The starting design is a nanobody directed at ribosome-binding factor A from Bacteroidota, and it has no reliably modelled position on that target. Every structure and every effect on binding described here comes from computation, not experiment.

Target sequence: MDSRRQQKIGMLMKEEFSSLLNKDYKVLFGKGLISVTNVKVTSDLSIARFYLSIFNVEDKEETLKRFRELTAEFRGKLGGKLRHQLRKIPEFEFYIDETLDYVFHMEQVLKDLKKE

Starting nanobody: DVQLVESGGGLVQPGGSLRLSCAYSGSIYRLNDVDWYRQAPGKERELVAGINLVSRNYADSTNYADSVKGRFTISRDSAKNTVYLQMNSLKPEDTAVYYCNADKLIYDREIHYWGQGTQVTVSS

Predicted structure:
Amino acid sequence: MDSRRQQKIGMLMKEEFSSLLNKDYKVLFGKGLISVTNVKVTSDLSIARFYLSIFNVEDKEETLKRFRELTAEFRGKLGGKLRHQLRKIPEFEFYIDETLDYVFHMEQVLKDLKKE
Amino acid sequence: DVQLVESGGGLVQPGGSLRLSCAYSGSIYRLNDVDWYRQAPGKERELVAGINLVSRNYADSTNYADSVKGRFTISRDSAKNTVYLQMNSLKPEDTAVYYCNADKLIYDREIHYWGQGTQVTVSS
């Protein structure tokens, strides 16, 4: 079970990474939709695990590979954004989340994108 | 460096409603959560409801104690720097001083700020 501190850091990183993707990395998606569904931080705060829902992308594994190749760049940008809030930016791991992606998650992502 | 002011408390009959407000001010940049706690006489302070303020583009993340779920609703108005607790179907056991709590994360440390509280009394 995650401590309250782990949960707060996870939510903070989720928000900042989602913002980063939408501002500066939209071209990675092409016509697809990528959302960060969860970020889980280890109890020692050394690793942040990002769970990604990827829709309408021909090769989800290639997209995931691109995220992993960009890890150092992502950590640099988030580290800058969070320098006053975190002592050290965690190492990043990326996973595909297909748990809720069919009807309800896809509908929610499309609804949220249209509202923005 | 964060100040919290609760308001909206009072005396109400069982089954009635009240809306509490928590106005936050000062160095409020990067507040993480605002929570409502309550403390009845002779009891420990307990979490009632919480709302995460970090999300700017998503639906609010909220949580509730089991004893108030379905009766209380926490919400925010970020333009007014205020968090609300709508309390419906009030019961005598809801009688307590209600406290607002906010926190920041600074260099991995949680820094908590408390208001002075507002009294809610549910009595016939």

Residues are numbered sequentially along each chain, not by an antibody scheme. Each candidate is built from and compared with the current lead, the best design so far.

What happens with Y to G at position 58 in CDR2, together with L to Q at position 105 and I to L at position 106 in CDR3? None of the original residues has a contact that can be trusted.

Result: The candidate is predicted to bind worse, and the starting design stays. Its placement is also uncertain, so contacts cannot explain the decline.

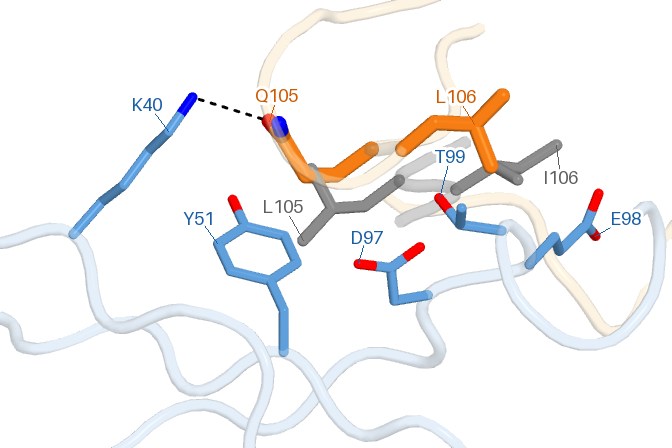
L to Q at position 105 and I to L at position 106, with the old binder laid onto the new pose near target K40, Y51 and D97 to T99 (old side chains gray, new ones orange, target residues blue). The close-ups each come from a single predicted structure, whose polar contacts are dashed; the discussion ignores those that don't recur across predictions.

How does the nanobody respond to Y to S at position 29? This CDR1 tyrosine has no established partner on the target.

Result: The mutation is predicted to boost binding and gives a new lead. S29 makes no consistent target contact, so the benefit is probably indirect, perhaps through the way the loop settles without the bulky ring.

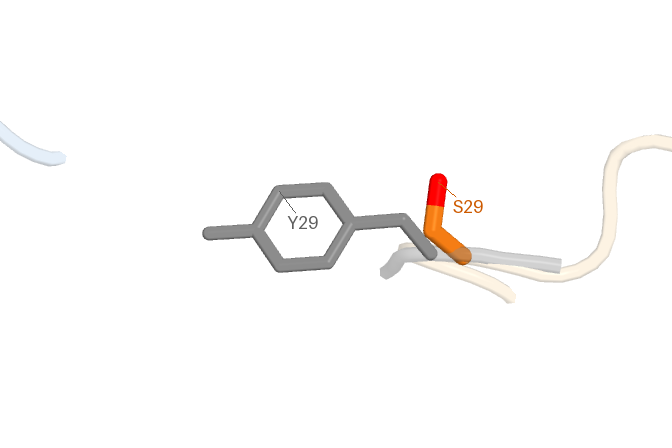
Y to S at position 29, with no target residue close enough to draw.

What does V to K at position 54 do? In the current lead, this CDR2 valine rests against L12 and E15 on a target helix.

Result: Predicted binding is far worse, and V54 stays. The model no longer places the nanobody with confidence. Although lysine could in principle pair with target E15, a long, charged chain probably fits poorly where compact valine meets target L12.

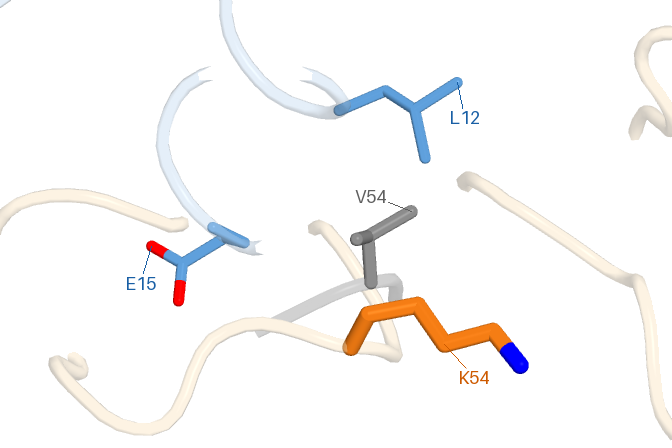
V to K at position 54, beside target L12 and E15.

What follows from D to N at position 35? This CDR1 aspartate forms a salt bridge with target R4.

Result: Predicted binding is about the same, and D35 is retained. Neutral N35 only grazes target R4. Binder N52, R56 and Y58 lose contacts with target M11, E16 and K14, respectively, and binder R109 comes near the like-charged target R87. These changes do not explain the even outcome, but the salt bridge appears dispensable in this lead.

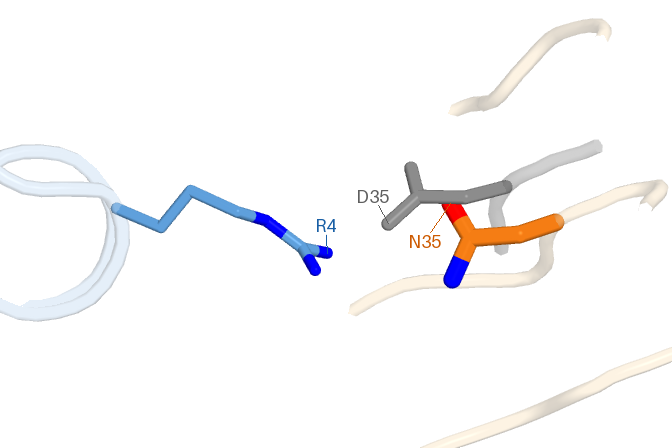
D to N at position 35, beside target R4.

What is the effect of N to S at position 32? This CDR1 asparagine only brushes target K8.

Result: The candidate is predicted to bind worse and is set aside. Its pose is uncertain, and so faint an original contact does little to explain the loss.

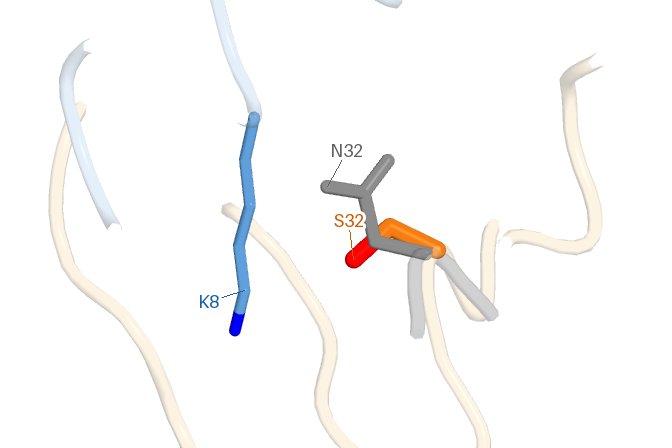
N to S at position 32, beside target K8.

How does Y to S at position 107 fare? This CDR3 tyrosine lies against target H84 and R87, while its backbone hydrogen-bonds to the backbone of target H84 and Q85.

Result: It is predicted to bind better and becomes the lead. S107 keeps the backbone bonds and the packing on target R87, though not on H84, and binder E110 gains a hydrogen bond to the backbone of target R5. The ring seems unnecessary for this backbone pairing, and removing it may let the loop settle differently.

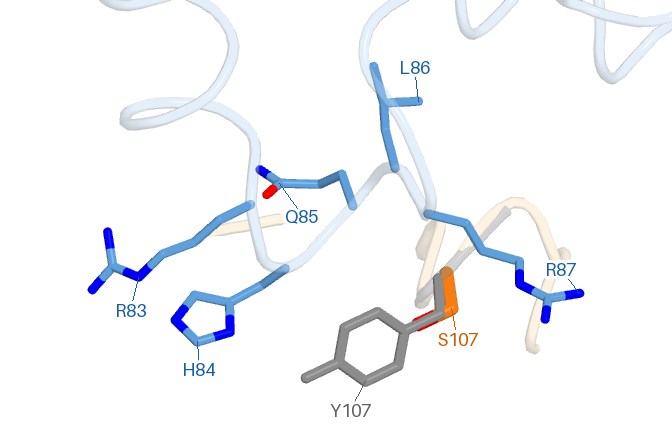
Y to S at position 107, beside target R83 to R87.

What about V to I at position 54? The valine, which packs against target L12 and E15, is replaced by a similar side chain one carbon larger.

Result: The mutation is predicted to diminish binding sharply, so V54 remains. No dependable pose emerges. Since both lysine and isoleucine fare badly, the likely constraint is space: even a slightly larger hydrophobic residue may not fit.

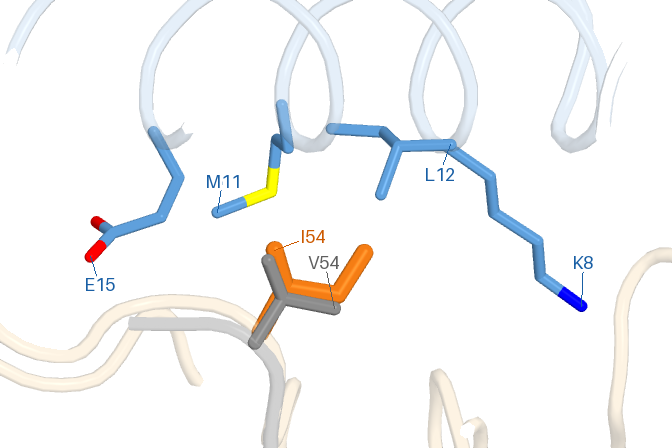
V to I at position 54, beside target K8, M11, L12 and E15.

What comes of Y to F at position 58? The tyrosine lies on target K14, E15 and S18, and hydrogen-bonds to target S18 and the backbone of V36.

Result: Predicted binding is essentially unchanged, and the lead keeps Y58. Phenylalanine loses the hydrogen bonds but preserves the packing, while binder E110 gains contact with target R5. The ring therefore seems to matter more than its hydroxyl.

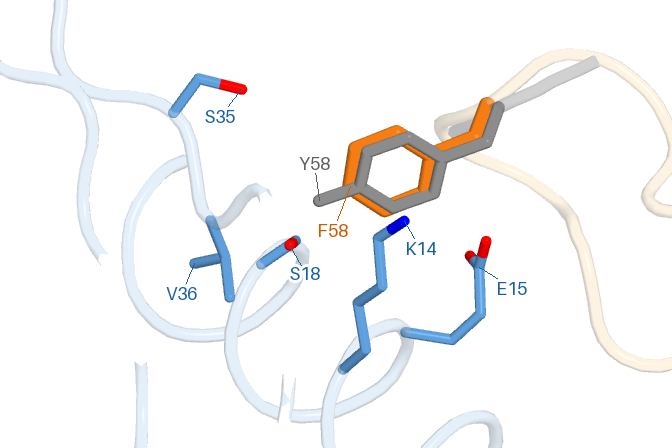
Y to F at position 58, beside target K14, E15, S18, S35 and V36.

What happens when N to M at position 57, Y to F at position 58 and S to L at position 107 are combined? In CDR2, N57 hydrogen-bonds to target E15 and S19 and packs on E15 and S18, next to the Y58 contacts just described. S107 pairs with the backbone of target H84 and Q85 and touches R87.

Result: The combination is predicted to bind worse and is dropped. M57 keeps a backbone bond to target E15 but trades its side-chain bonds for packing that extends to S19 and N22. F58 keeps only its packing, and L107 adds a backbone bond to target R87. Binder R56 also loses a hydrogen bond to target S19. The combined loss of polar contacts along this helix may be the cost, but no single mutation can be blamed.

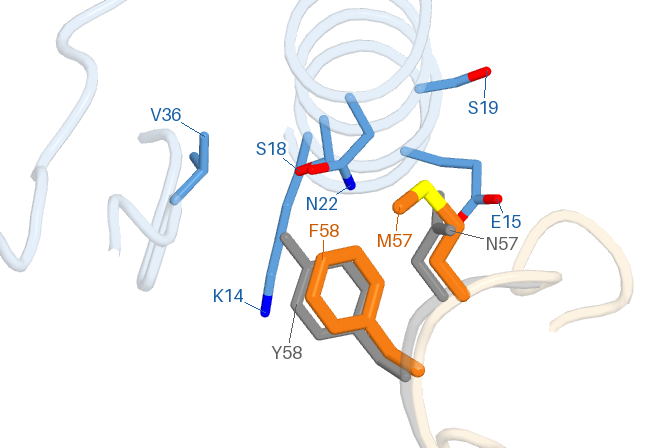
N to M at position 57 and Y to F at position 58, beside target K14, E15, S18, S19, N22 and V36.

How do N to L at position 32, Y to F at position 58 and D to S at position 103 work together? N32 grazes target K8, and D103 in CDR3 packs against that lysine and forms a salt bridge with it. Y58 packs and hydrogen-bonds around target S18.

Result: Together they are predicted to boost binding, and all three enter the lead. L32 packs on target K8, S103 hydrogen-bonds to it, and F58 preserves the ring's packing. Binder D33, L47 and V54 gain contacts with target K8, R4 and M11, respectively, while V54, L105 and E110 lose contacts with target E15, K8 and R5. Lysine has a long hydrocarbon stem, and covering it with leucine may help, although the effects of positions 32 and 103 cannot be separated.

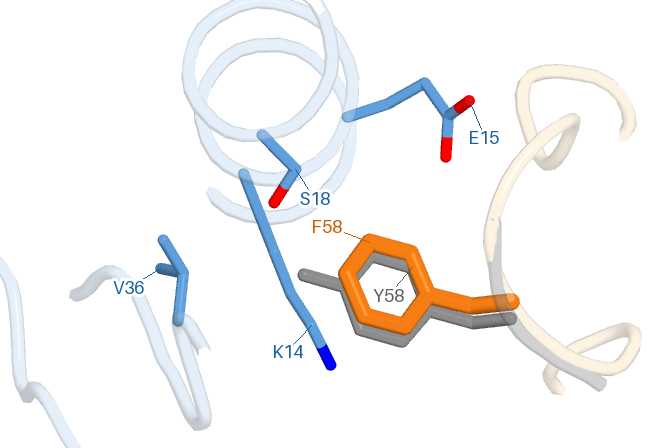
Y to F at position 58, beside target K14, E15, S18 and V36.

What is the outcome of D to S at position 33, S to L at position 55 and S to L at position 107? D33 in CDR1 forms salt bridges with target R4 and K8 and packs on K8. S55 in CDR2 hardly reaches target M11 and E15, and S107 bonds through its backbone to target H84, Q85 and R87.

Result: This candidate is predicted to bind better and takes over as lead. S33 hydrogen-bonds to target K8 and still packs against it, L55 rests on target M11, and L107 adds packing on target H84 and R87 to the backbone bonds. Binder L32 reaches target L12, D35 pairs with target K8, and framework S61 meets target M11, while binder L47 and F58 lose touch with target R4 and E15. Added nonpolar contact plausibly drives the gain, but the credit belongs to the set, especially as L107 also appeared in a rejected candidate.

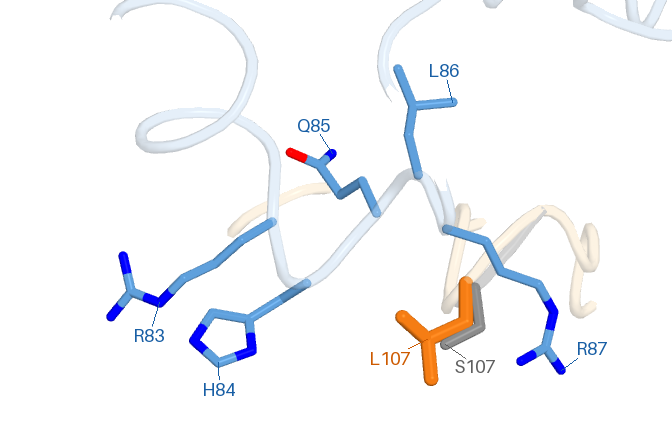
S to L at position 107, beside target R83 to R87.

What do R to K at position 30, L to I at position 55 and F to E at position 58 do as a group? R30 in CDR1 lies against target H84 and Q85, L55 against target M11, and F58 against target K14 and S18.

Result: They are predicted to diminish binding, so the lead stands. I55 still meets target M11, but neither K30 nor E58 holds a stable contact, and binder R56 loses interactions with target E15 and E16. Glutamate finds no lasting pairing with target K14 and may be repelled by E15, though the loss at position 30 could matter too.

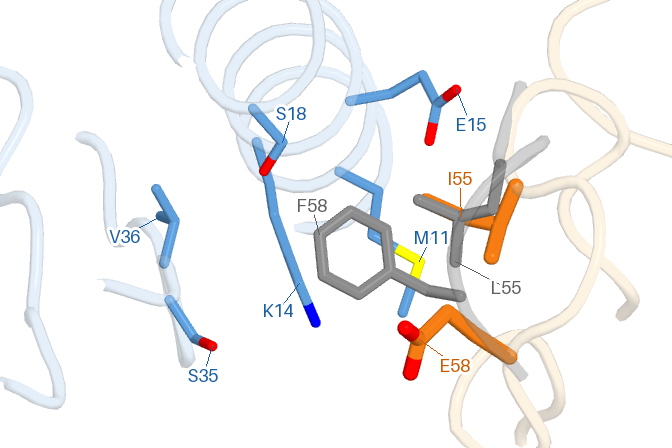
F to E at position 58 and L to I at position 55, beside target M11, K14, E15, S18, S35 and V36.

What does N to M at position 57 do on its own? The asparagine hydrogen-bonds to target E15 and S19, with a further bond to E15 from its backbone.

Result: Predicted binding holds about level, and N57 stays. M57 keeps the backbone bond and lies along target E15, S18, S19 and N22, while binder N63 gains a hydrogen bond to target R4. In this lead, packing appears to compensate for the lost side-chain bonds.

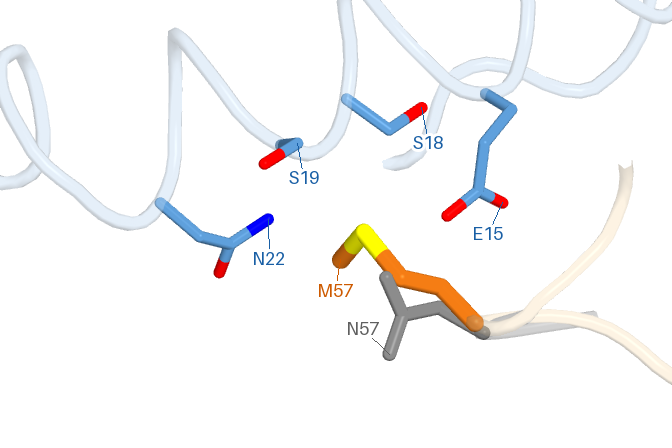
N to M at position 57, beside target E15, S18, S19 and N22.

How does L to I at position 105 play out? This CDR3 leucine nestles against target I9, Q85 and L86.

Result: The candidate is predicted to bind much worse, and L105 is kept. I105 touches target I9 and Q85 but misses L86. Binder S33 and D35 lose interactions with target K8, and V54 loses target M11. Isoleucine branches closer to the backbone than leucine, so it probably fills this hydrophobic site poorly and shifts the other loops.

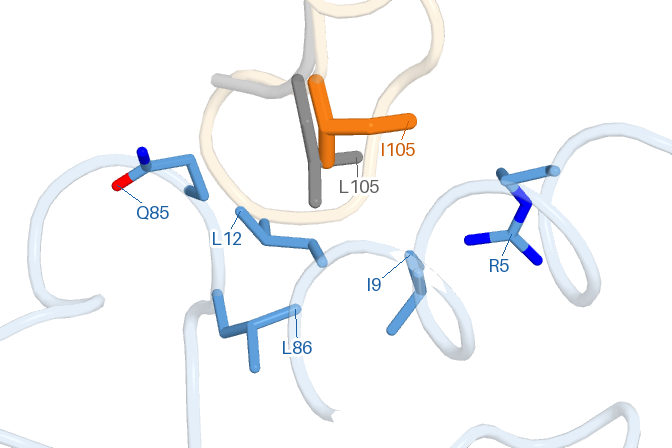
L to I at position 105, beside target R5, I9, L12, Q85 and L86.

What follows from R to Y at position 30, S to I at position 33 and L to E at position 105? R30 lies on target H84 and Q85, S33 hydrogen-bonds to and packs on target K8, and L105 meets target I9, Q85 and L86.

Result: Predicted binding falls steeply, and the candidate is discarded. It cannot be placed reliably on the target. Burying a charge against target I9 and L86 is a likely penalty, but the two CDR1 mutations may contribute.

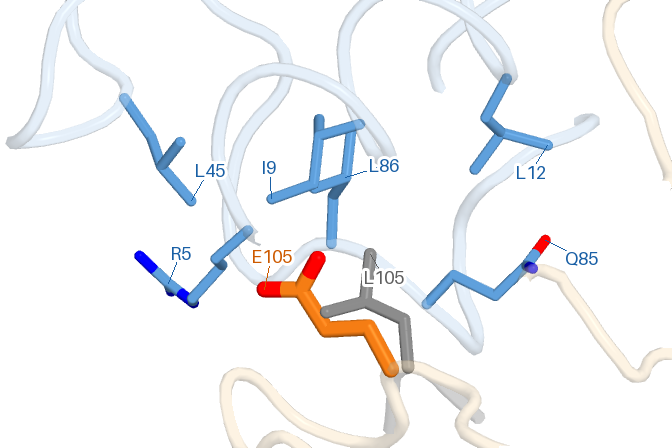
L to E at position 105, with the variant laid onto the earlier design's pose beside target R5, I9, L12, L45, Q85 and L86.

What happens with F to Y at position 58, S to D at position 103 and L to G at position 107? F58 packs on target K14 and S18, and S103 hydrogen-bonds to target K8. L107 packs on target H84 and R87 and bonds through its backbone to both, as well as to Q85.

Result: This set is predicted to bind far worse, leaving the lead unchanged. Its pose is unresolved. Y58 and D103 were both present in earlier leads, which casts suspicion on glycine: it removes packing and may loosen the backbone pairing. The mutations are not tested separately here, so that remains an inference.

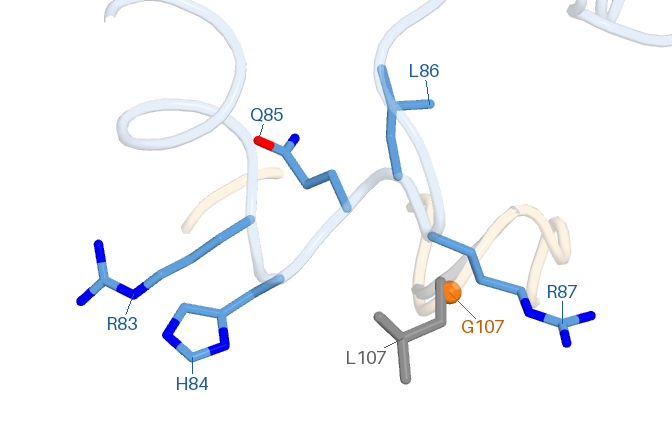
L to G at position 107, beside target R83 to R87.

How does the design fare with L to I at position 32, F to M at position 58 and H to F at position 112? L32 packs on target K8 and L12, F58 on target K14 and S18, and H112 in CDR3 only skims target K8.

Result: The mutations are predicted to diminish binding greatly and are not adopted. I32 keeps target K8 but loses L12, M58 has no persistent contact, and F112 still only skims target K8. Binder L55 and D60 gain contacts with target K14, but V54, R56 and N57 lose interactions with target M11, E16 and E15, respectively. Side-chain shape at positions 32 and 58 probably matters, since other hydrophobic residues do not reproduce the packing.

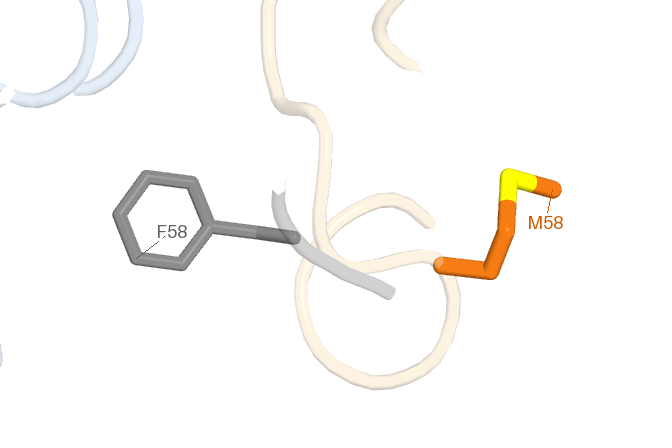
F to M at position 58, with the old binder laid onto the new pose and no target residue close enough to draw.

The best design overall carries S29, L32, S33, L55, F58, S103 and L107 in place of the starting residues. It is predicted to bind far better than the start, with a confidently modelled interface.

Final nanobody: DVQLVESGGGLVQPGGSLRLSCAYSGSISRLLSVDWYRQAPGKERELVAGINLVLRNFADSTNYADSVKGRFTISRDSAKNTVYLQMNSLKPEDTAVYYCNASKLILDREIHYWGQGTQVTVSS

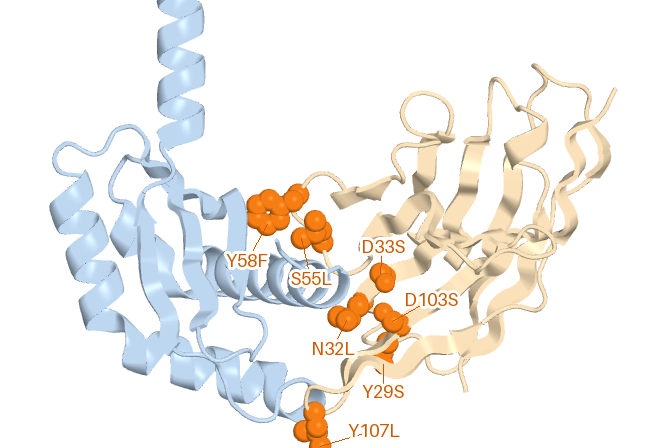
The final complex, with the target pale blue, the binder pale orange and side chains that differ from the start as orange spheres.

For this target, the predictions favor closely fitted hydrophobic side chains along the helical surface from I9 to S18. The clearest preferences are binder V54 against target M11 and L12, and binder L105 against target I9 and L86. Binder L32 and L55 extend that packing, although their benefit is seen only in combinations. Position 58 is best served by an aromatic ring against target K14 and S18, with or without a hydroxyl.

Polar contacts surround this core. Binder S33, D35, S103 and E110 engage target K8, while binder R56 pairs with target E15 and E16, and position 57 accepts asparagine or methionine. Near target H84 to R87, binder R30 supplies packing, and L107 and D108 pair backbone to backbone with the target. Away from direct contact, serine is favored over tyrosine at binder position 29.

The predictions argue against enlarging V54, replacing L105 even with isoleucine, or shrinking position 32 to serine. With less certainty, they also disfavor nonaromatic residues at position 58 and glycine at position 107. Preserving the fit of the nonpolar core appears to matter more than keeping every salt bridge.